Designing a nanobody against a Neisseria weixii surface

A site built mainly from beta strands poses a chemical problem: a binder must cover its nonpolar side chains without burying polar groups that then lack a partner. Here the target was the factor H binding protein-like C-terminal domain-containing protein of Neisseria weixii, possibly a single domain of it. All structures and binding effects described here were computed, and none was measured.

Target sequence: MSGSFQYKGVALSSNGQGVFNYHVDFAQKTGSGEITGLKEHGHITLHKAVITDKLDSTLFQGITSKPMAGIEGKATGSNLDCNPVYRLGFFGPKAEEIAGHIEVRNQDPIHKHTYTTHPIGFSGLRQ

Starting nanobody: EVQLLESGGGLVQAGDSLRLSCAASGRTLSRFSTGWFRQAPGKEREFVAAIFSYIRFTYYADSVKGRFTISRDNAKNTVYLQMNSLKPEDTAIYYCAAGNGIRLYGILRPDAADYWGQGTQVTVSS

Here is the predicted structure of the unmutated complex.
């Protein structure tokens, strides 16, 4: 797979729906993107990261924890505590789809040594 | 091709629980994002809950959060909607829908779903 492609789709959180945009350069083996429209998080930047074949697949619906091809990078935005990472995989024989998530962790306001977690899920189709 | 068959609807009283089932034939649901929609008389079909393929993620409409739980049993190729603390406002025909592949659009928007069941009636009396 060579060349650069845009992927567009939807992002979801517990509080709403947003827009997912992501760019993949298969020649440079990098990707970056954004999520917008999730009120509690503002503009989420999915920072540039490299394609790896050693992504941990346990958060995807796989039956093993074997490494897989994908991207893991840093995400920033409002109410994204603990410098969360995003993870995404390539799906389809020609990487027609990408899907992934950010696992957001926030300290429990009542039980201060406990964290609640909530995912932001996203997917996109190659344009 | 996939066929979706809902079951578990019925007449219940406010405060009761029901579990709806959406069984698939043809292909496994583990490769689809699957969701529940409902349509009350005189209203448009609205999203209730979804479970997504590949990312083990569930999502709920605000009106059902904390009361309804969606789950998937891959061995039975079935998605469930556990509905607790039912209210008269939950009265509707409940539809199972599935989106091909990993697309979230097929679950959140009725016009983007690829497959629909025929629906099951839930009636909650006071």
């Amino acid at each position: 797979m060579s060349g650069s492609f845009q992927y567009k789709g939807v992002a979801l959180s517990s509080n709403g729906q947003g827009v997912f945009n992501y760019h993949v350069d298969f020649a440079q083996k990098t990707g970056s993107g954004e999520i917008t429209g999730l009120k509690e998080h503002g503009h989420i930047t999915l920072h540039k990261a490299v394609i790896t074949d050693k992504l941990d697949s346990t958060l995807f619906q796989g039956i093993t924890s074997k490494p897989m091809a994908g991207i893991e990078g840093k995400a920033t935005g409002s109410n994204l505590d603990c410098n969360p990472v995003y993870r995404l995989g390539f799906f389809g024989p020609k990487a027609e789809e990408i899907a992934g998530h950010i696992e957001v962790r926030n300290q429990d306001p009542i039980h201060k040594h406990t964290y609640t977690t909530h995912p932001i899920g996203f997917s996109g189709l190659r344009q | 091709e996939v066929q979706l068959l809902e079951s578990g609807g019925g007449l219940v009283q406010a405060g009761d629980s029901l579990r709806l089932s959406c069984a698939a034939s043809g292909r496994t649901l583990s490769r689809f994002s699957t969701g529940w929609f409902r349509q009350a008389p005189g209203k448009e079909r609205e999203f209730v809950a979804a479970i997504f393929s590949y990312i083990r993620f569930t999502y709920y409409a605000d009106s059902v959060k904390g009361r309804f739980t969606i789950s998937r049993d891959n061995a039975k190729n079935t998605v469930y909607l556990q509905m607790n603390s039912l209210k008269p406002e939950d009265t509707a025909i409940y539809y199972c829908a599935a989106g091909n592949g990993i697309r979230l659009y097929g679950i959140l928007r009725p016009d983007a779903a690829d497959y629909w069941g025929q629906g099951t009636q839930v009636t909650v009396s006071s």

Numbering ran sequentially along each chain, without an antibody scheme. Each step was compared with the parent sequence, meaning the best design up to that point.

1. With p.Tyr59Thr in CDR2 and p.Gly101Lys in CDR3, the nanobody was predicted to bind more loosely. Tyr59 had covered target Leu12, Ser13 and Ser14, whereas Gly101 had no steady partner. The variant could not be placed reliably, so lost ring packing was only a possible cause. The parent sequence stayed.

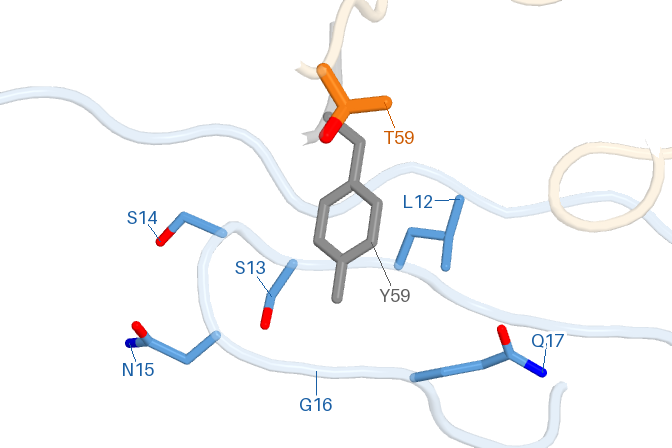
Position 59 in p.Tyr59Thr, with the old side chain gray, the new one orange, and target residues including Leu12, Ser13 and Ser14 blue. In every panel, a dashed line is a polar contact in that particular model; the discussion ignores those that don't recur across predictions.

2. The pair p.Ser30Phe in CDR1 and p.Ile102Leu in CDR3 had essentially no computed effect. Both original residues had only grazed the target. Phe30 now met target Phe60, Gln61 and Phe91, and Leu102 reached target Glu97 and Ser123 through Leu125. The extra contact brought no evident benefit, and neither mutation was kept.

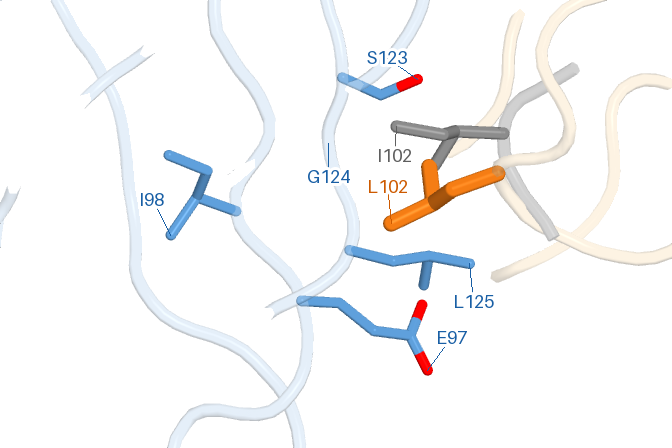
The p.Ile102Leu site near target Glu97, Ser123 and Leu125, with the old binder laid onto the new pose.

3. When p.Tyr59Asp in CDR2 and p.Leu104Val in CDR3 were applied, predicted binding went down. Tyr59 had rested on target Leu12 and its neighbors, and Leu104 on target Val10. No dependable pose emerged. A charge beside nonpolar surface or the shorter reach of valine could have been responsible, and both were dropped.

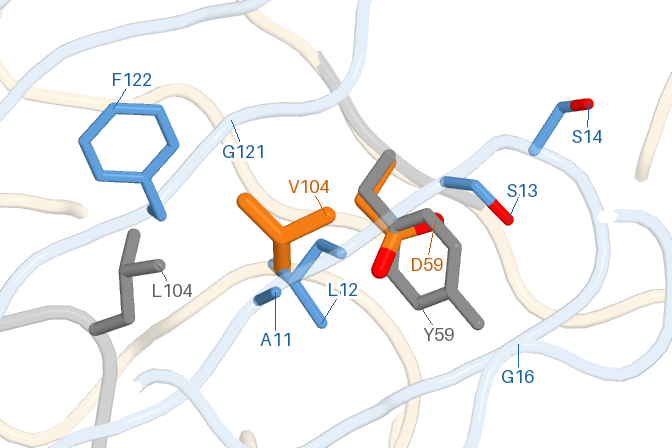
The p.Tyr59Asp and p.Leu104Val variant laid onto the earlier pose, near target Leu12, Ser14 and Phe122.

4. The CDR2 mutations p.Tyr54Asp and p.Tyr59Gln gave looser modelled binding and were discarded. Rings that had met target Phe91 and Leu12, respectively, became smaller polar groups. These probably suited such oily partners poorly, although the new geometry was uncertain.

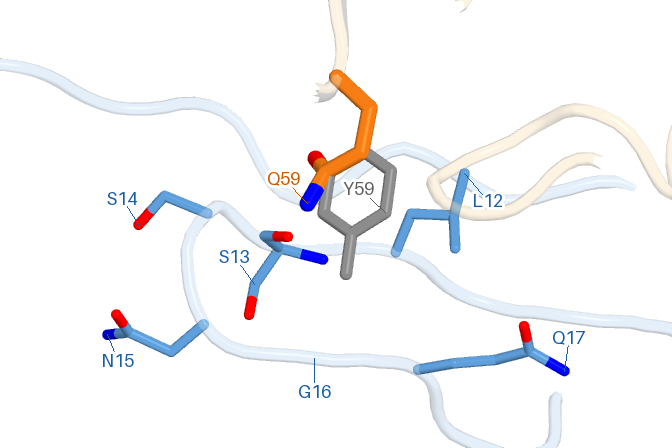
The p.Tyr59Gln site near target Leu12 through Gln17, with the variant laid onto the earlier pose.

5. Together, p.Arg31Ile in CDR1, p.Tyr54Phe in CDR2 and p.Tyr105Glu in CDR3 were computed to be favorable. The pose shifted, and ring 54, now without its hydroxyl, moved from target Phe91 to the nonpolar Phe60 and Ala99. Glu105 retained the contact with target Val10 and added a hydrogen bond to target Ser123. Position 31 had no steady contact before or after, while binder Ile55 lost target Phe60 and Ala99. No single mutation could be credited, and all three entered the parent sequence.

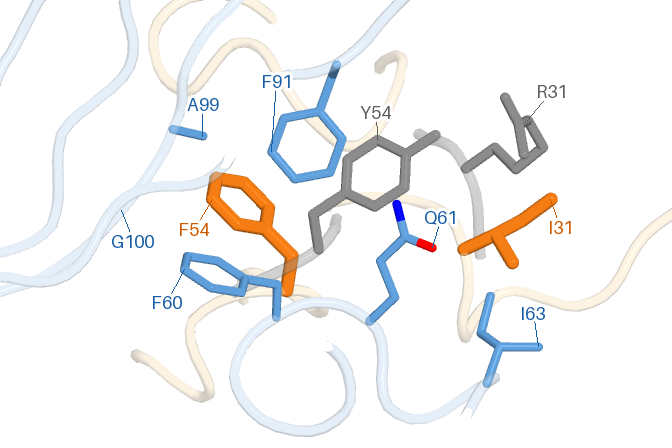
The p.Tyr54Phe and p.Arg31Ile sites with target Phe60, Phe91 and Ala99.

6. Carrying p.Phe57His in CDR2 and p.Leu104Ile in CDR3, the binder was predicted to hold far more loosely. Phe57 had spanned target Leu12, Ser13 and Pro119. Leu104 had touched target Val10, Leu12, Gly121 and Phe122, with a backbone hydrogen bond to Ser123. The smaller, more polar histidine may have covered its patch poorly, but there was no trustworthy pose to check. The pair was rejected.

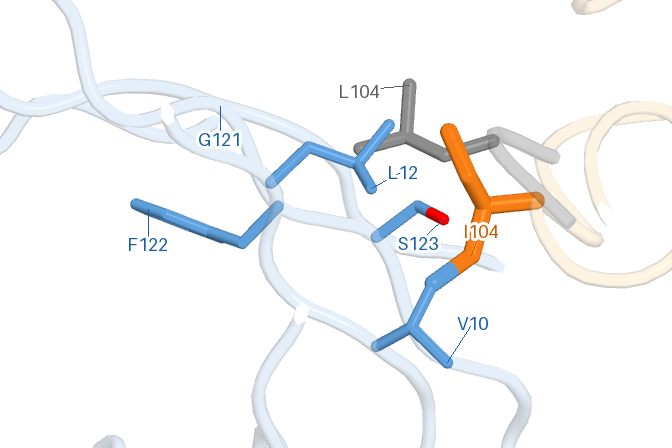
The p.Leu104Ile site with target Val10, Leu12, Phe122 and Ser123.

7. In CDR2, p.Phe54Val with p.Tyr59Ala was modelled as unfavorable and was not retained. Phe54 had lain against target Phe60 and Ala99, and Tyr59 against target Leu12 and Gly16. The variant's placement was unresolved, but the shorter side chains plausibly left both patches uncovered.

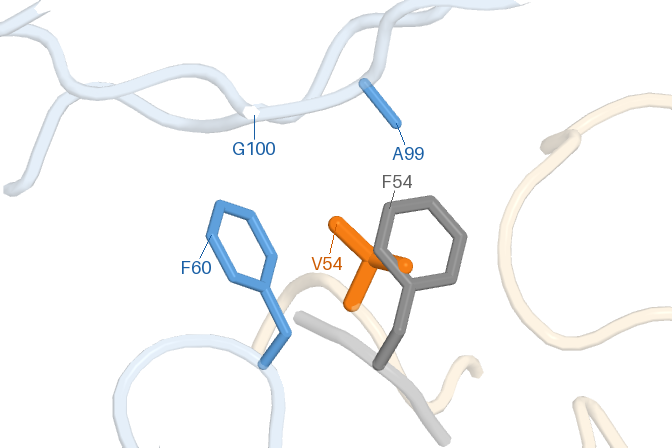
The p.Phe54Val site with target Phe60, Ala99 and Gly100.

8. Once p.Phe52Leu and p.Ile55Leu were made in CDR2, expected binding fell. Phe52 had contacted target Leu12, and Ile55 target His101 and Gly121. Both replacements remained hydrophobic, suggesting that shape mattered, though the new contacts could not be assigned. The parent sequence stood.

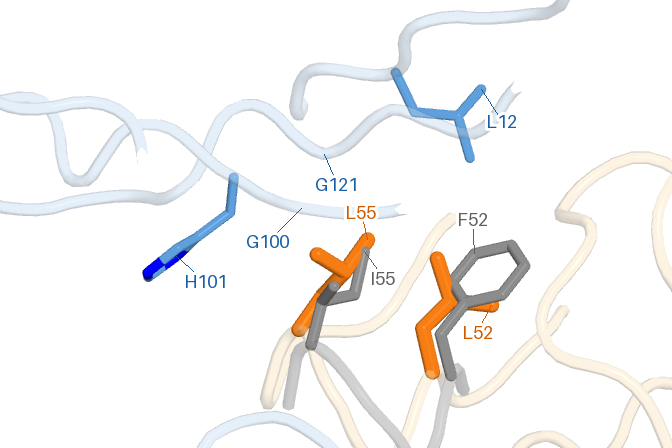
The p.Ile55Leu and p.Phe52Leu sites with target Leu12, His101 and Gly121.

9. With p.Ile55Leu in CDR2 and p.Leu108Ser in CDR3, predicted binding was much looser, and the pair was set aside. No reliable complex emerged. Besides altering the branching next to target Gly121 again, this step replaced a nonpolar partner of target Leu12 with a small hydroxyl side chain, perhaps exposing that leucine to water.

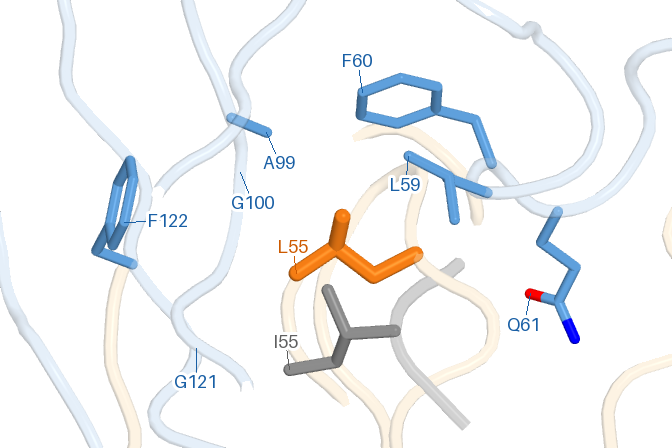
The p.Ile55Leu site with target Phe60, Ala99 and Gly121.

10. The combination of p.Phe54Met in CDR2 and p.Arg103Asn in CDR3 was computed to be unfavorable. Residue 54 left target Phe60 and Ala99 for Ile63 and Phe91. Arg103 had only brushed target Glu97 and Ser123, whereas Asn103 hydrogen-bonded to Ser123 and touched target Leu125. These gains apparently did not repay the loss of the ring, the positive charge, or both. Neither mutation was kept.

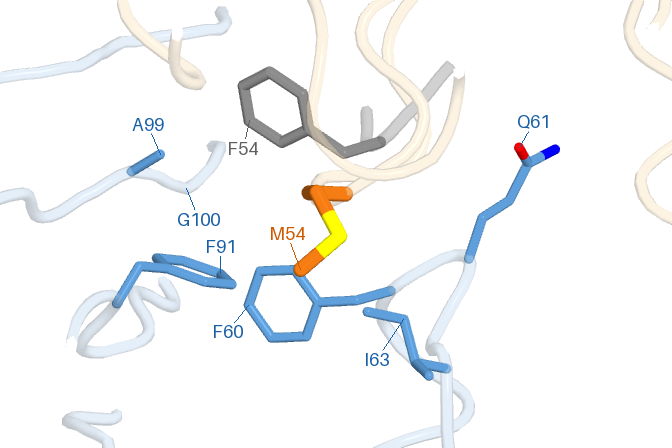
The p.Phe54Met site with target Phe60, Ile63, Phe91 and Ala99.

11. When p.Ile102Trp and p.Gly106Ala were introduced in CDR3, predicted binding went up. Ile102 had met target Phe91, Glu97 and Ala99. Trp102 covered target Ile63, Phe91 and Glu97 and hydrogen-bonded to the glutamate, consistent with indole offering both a broad face and a donor. Binder Arg103 also gained a salt bridge to target Glu97. Position 106 still had no steady contact, though alanine might have stiffened the loop. Both mutations were carried forward.

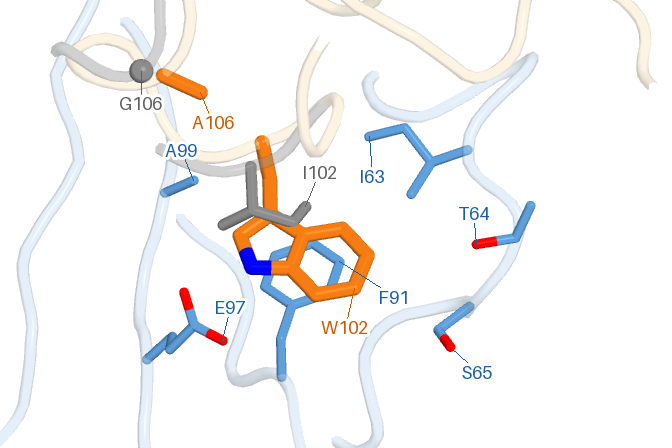
The p.Ile102Trp and p.Gly106Ala sites with target Ile63, Phe91 and Glu97.

12. On its own, p.Thr58Ala in CDR2 gave tighter modelled binding and joined the parent sequence. Neither side chain steadily touched the target. Elsewhere, binder Ile31 lost target Thr64 and binder Leu104 lost target Gly121, so the contacts did not explain the gain.

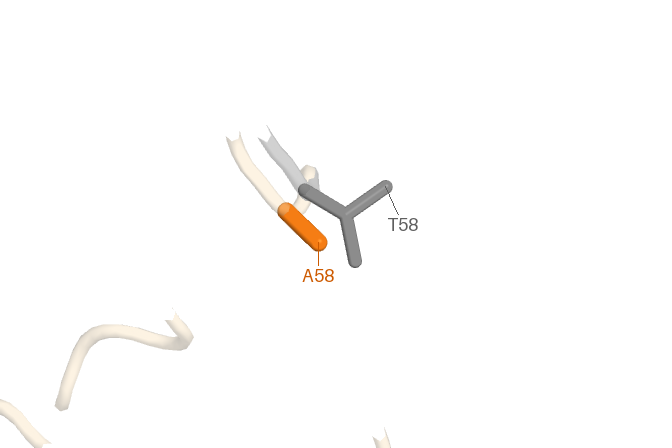
The p.Thr58Ala site, with no target residue close enough to draw.

13. Pairing p.Tyr59Phe in CDR2 with p.Leu104Ile in CDR3 was predicted to be favorable, and both were adopted. Phe59 still covered target Leu12 and Gly16, so those contacts needed no hydroxyl. Ile104 preserved the packing against target Leu12 and Phe122 and the backbone hydrogen bond to Ser123, while adding packing against target Val10 and Ser123. In hindsight, histidine 57 became the likelier cause of the loss in step 6, although the parent sequence had since changed.

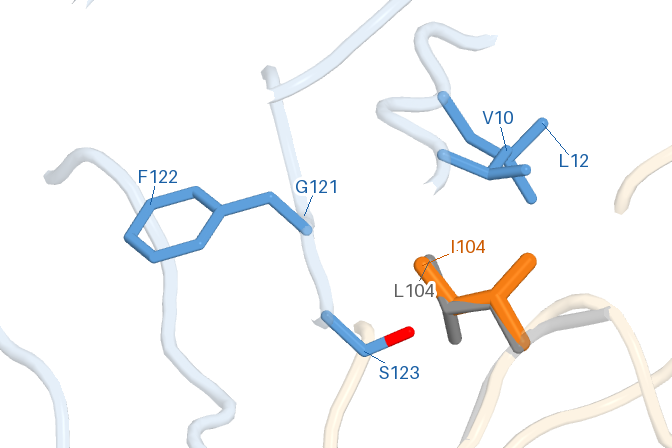
The p.Leu104Ile site with target Val10, Leu12, Phe122 and Ser123.

14. After p.Ser53Phe in CDR2 and p.Leu108Lys in CDR3, computed binding dropped sharply. Ser53 had just reached target Gln61, and Leu108 had leaned on target Leu12. Crowding by the new ring or a charge beside that leucine could have been the cause, but no credible pose was obtained. Both were discarded.

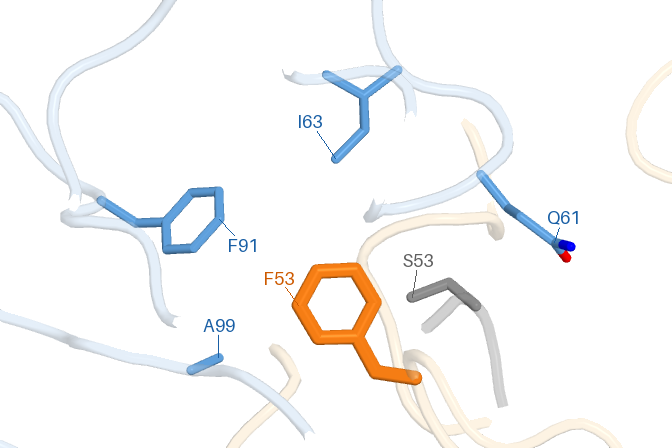
The p.Ser53Phe site with target Gln61, Ile63 and Phe91.

15. With p.Ser53Asp alone in CDR2, the nanobody was expected to bind far more loosely. Aspartate, like serine, only skimmed target Gln61. Binder Arg56 lost target His118, while binder Ile55 and Trp102 gained contacts. These changes did not account for so large a loss, which might have reflected the cost of stripping water from a carboxylate. The parent sequence was retained.

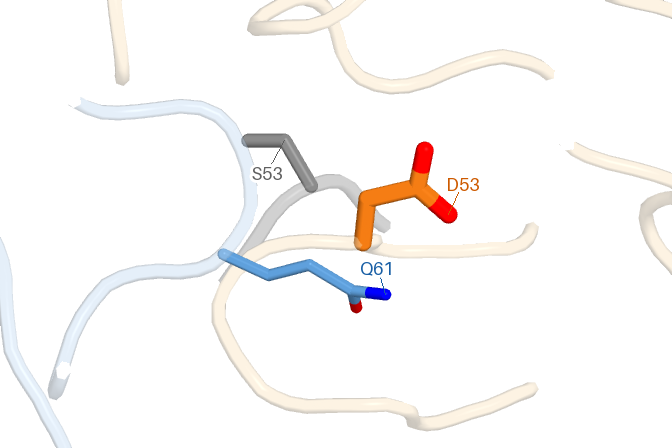
The p.Ser53Asp site with target Gln61.

The best design overall came from step 13 and was predicted to bind far better than the start. It carried p.Arg31Ile, p.Tyr54Phe, p.Thr58Ala, p.Tyr59Phe, p.Ile102Trp, p.Leu104Ile, p.Tyr105Glu and p.Gly106Ala.

Final nanobody: EVQLLESGGGLVQAGDSLRLSCAASGRTLSIFSTGWFRQAPGKEREFVAAIFSFIRFAFYADSVKGRFTISRDNAKNTVYLQMNSLKPEDTAIYYCAAGNGWRIEAILRPDAADYWGQGTQVTVSS

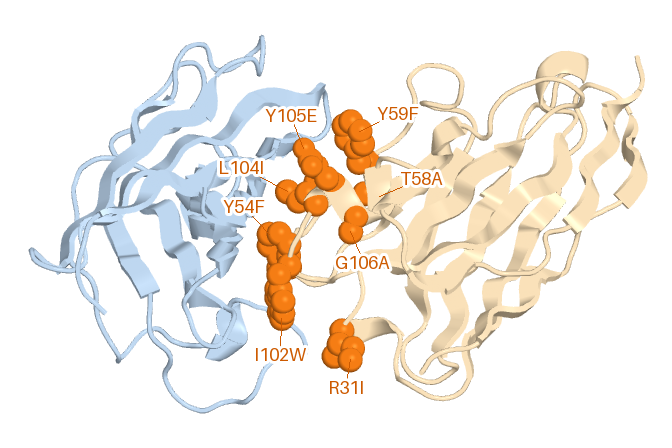
The whole final complex, with the target pale blue, the binder pale orange, and side chains that differ from the start as orange spheres.

Against this target, the predictions favored a nonpolar cluster around target Leu12, made of binder rings at 52, 57 and 59 and aliphatic side chains at 104 and 108. They also favored binder Phe54 against target Phe60 and Ala99, binder Ile55 over target Gly121, and a large ring at binder position 102 against target Ile63 and Phe91. Polar support in the final model came from the salt bridge between binder Arg103 and target Glu97 and the backbone hydrogen bond between binder Ile104 and target Ser123.

Most of these preferences were inferred from combined mutations. Only alanine over threonine at binder position 58 and serine over aspartate at 53 were isolated. With that caution, the predictions argued against removing the binder's rings at 52, 54 or 59, putting leucine at 55 or polar side chains at 57 or 108, and adding bulk or negative charge at 53.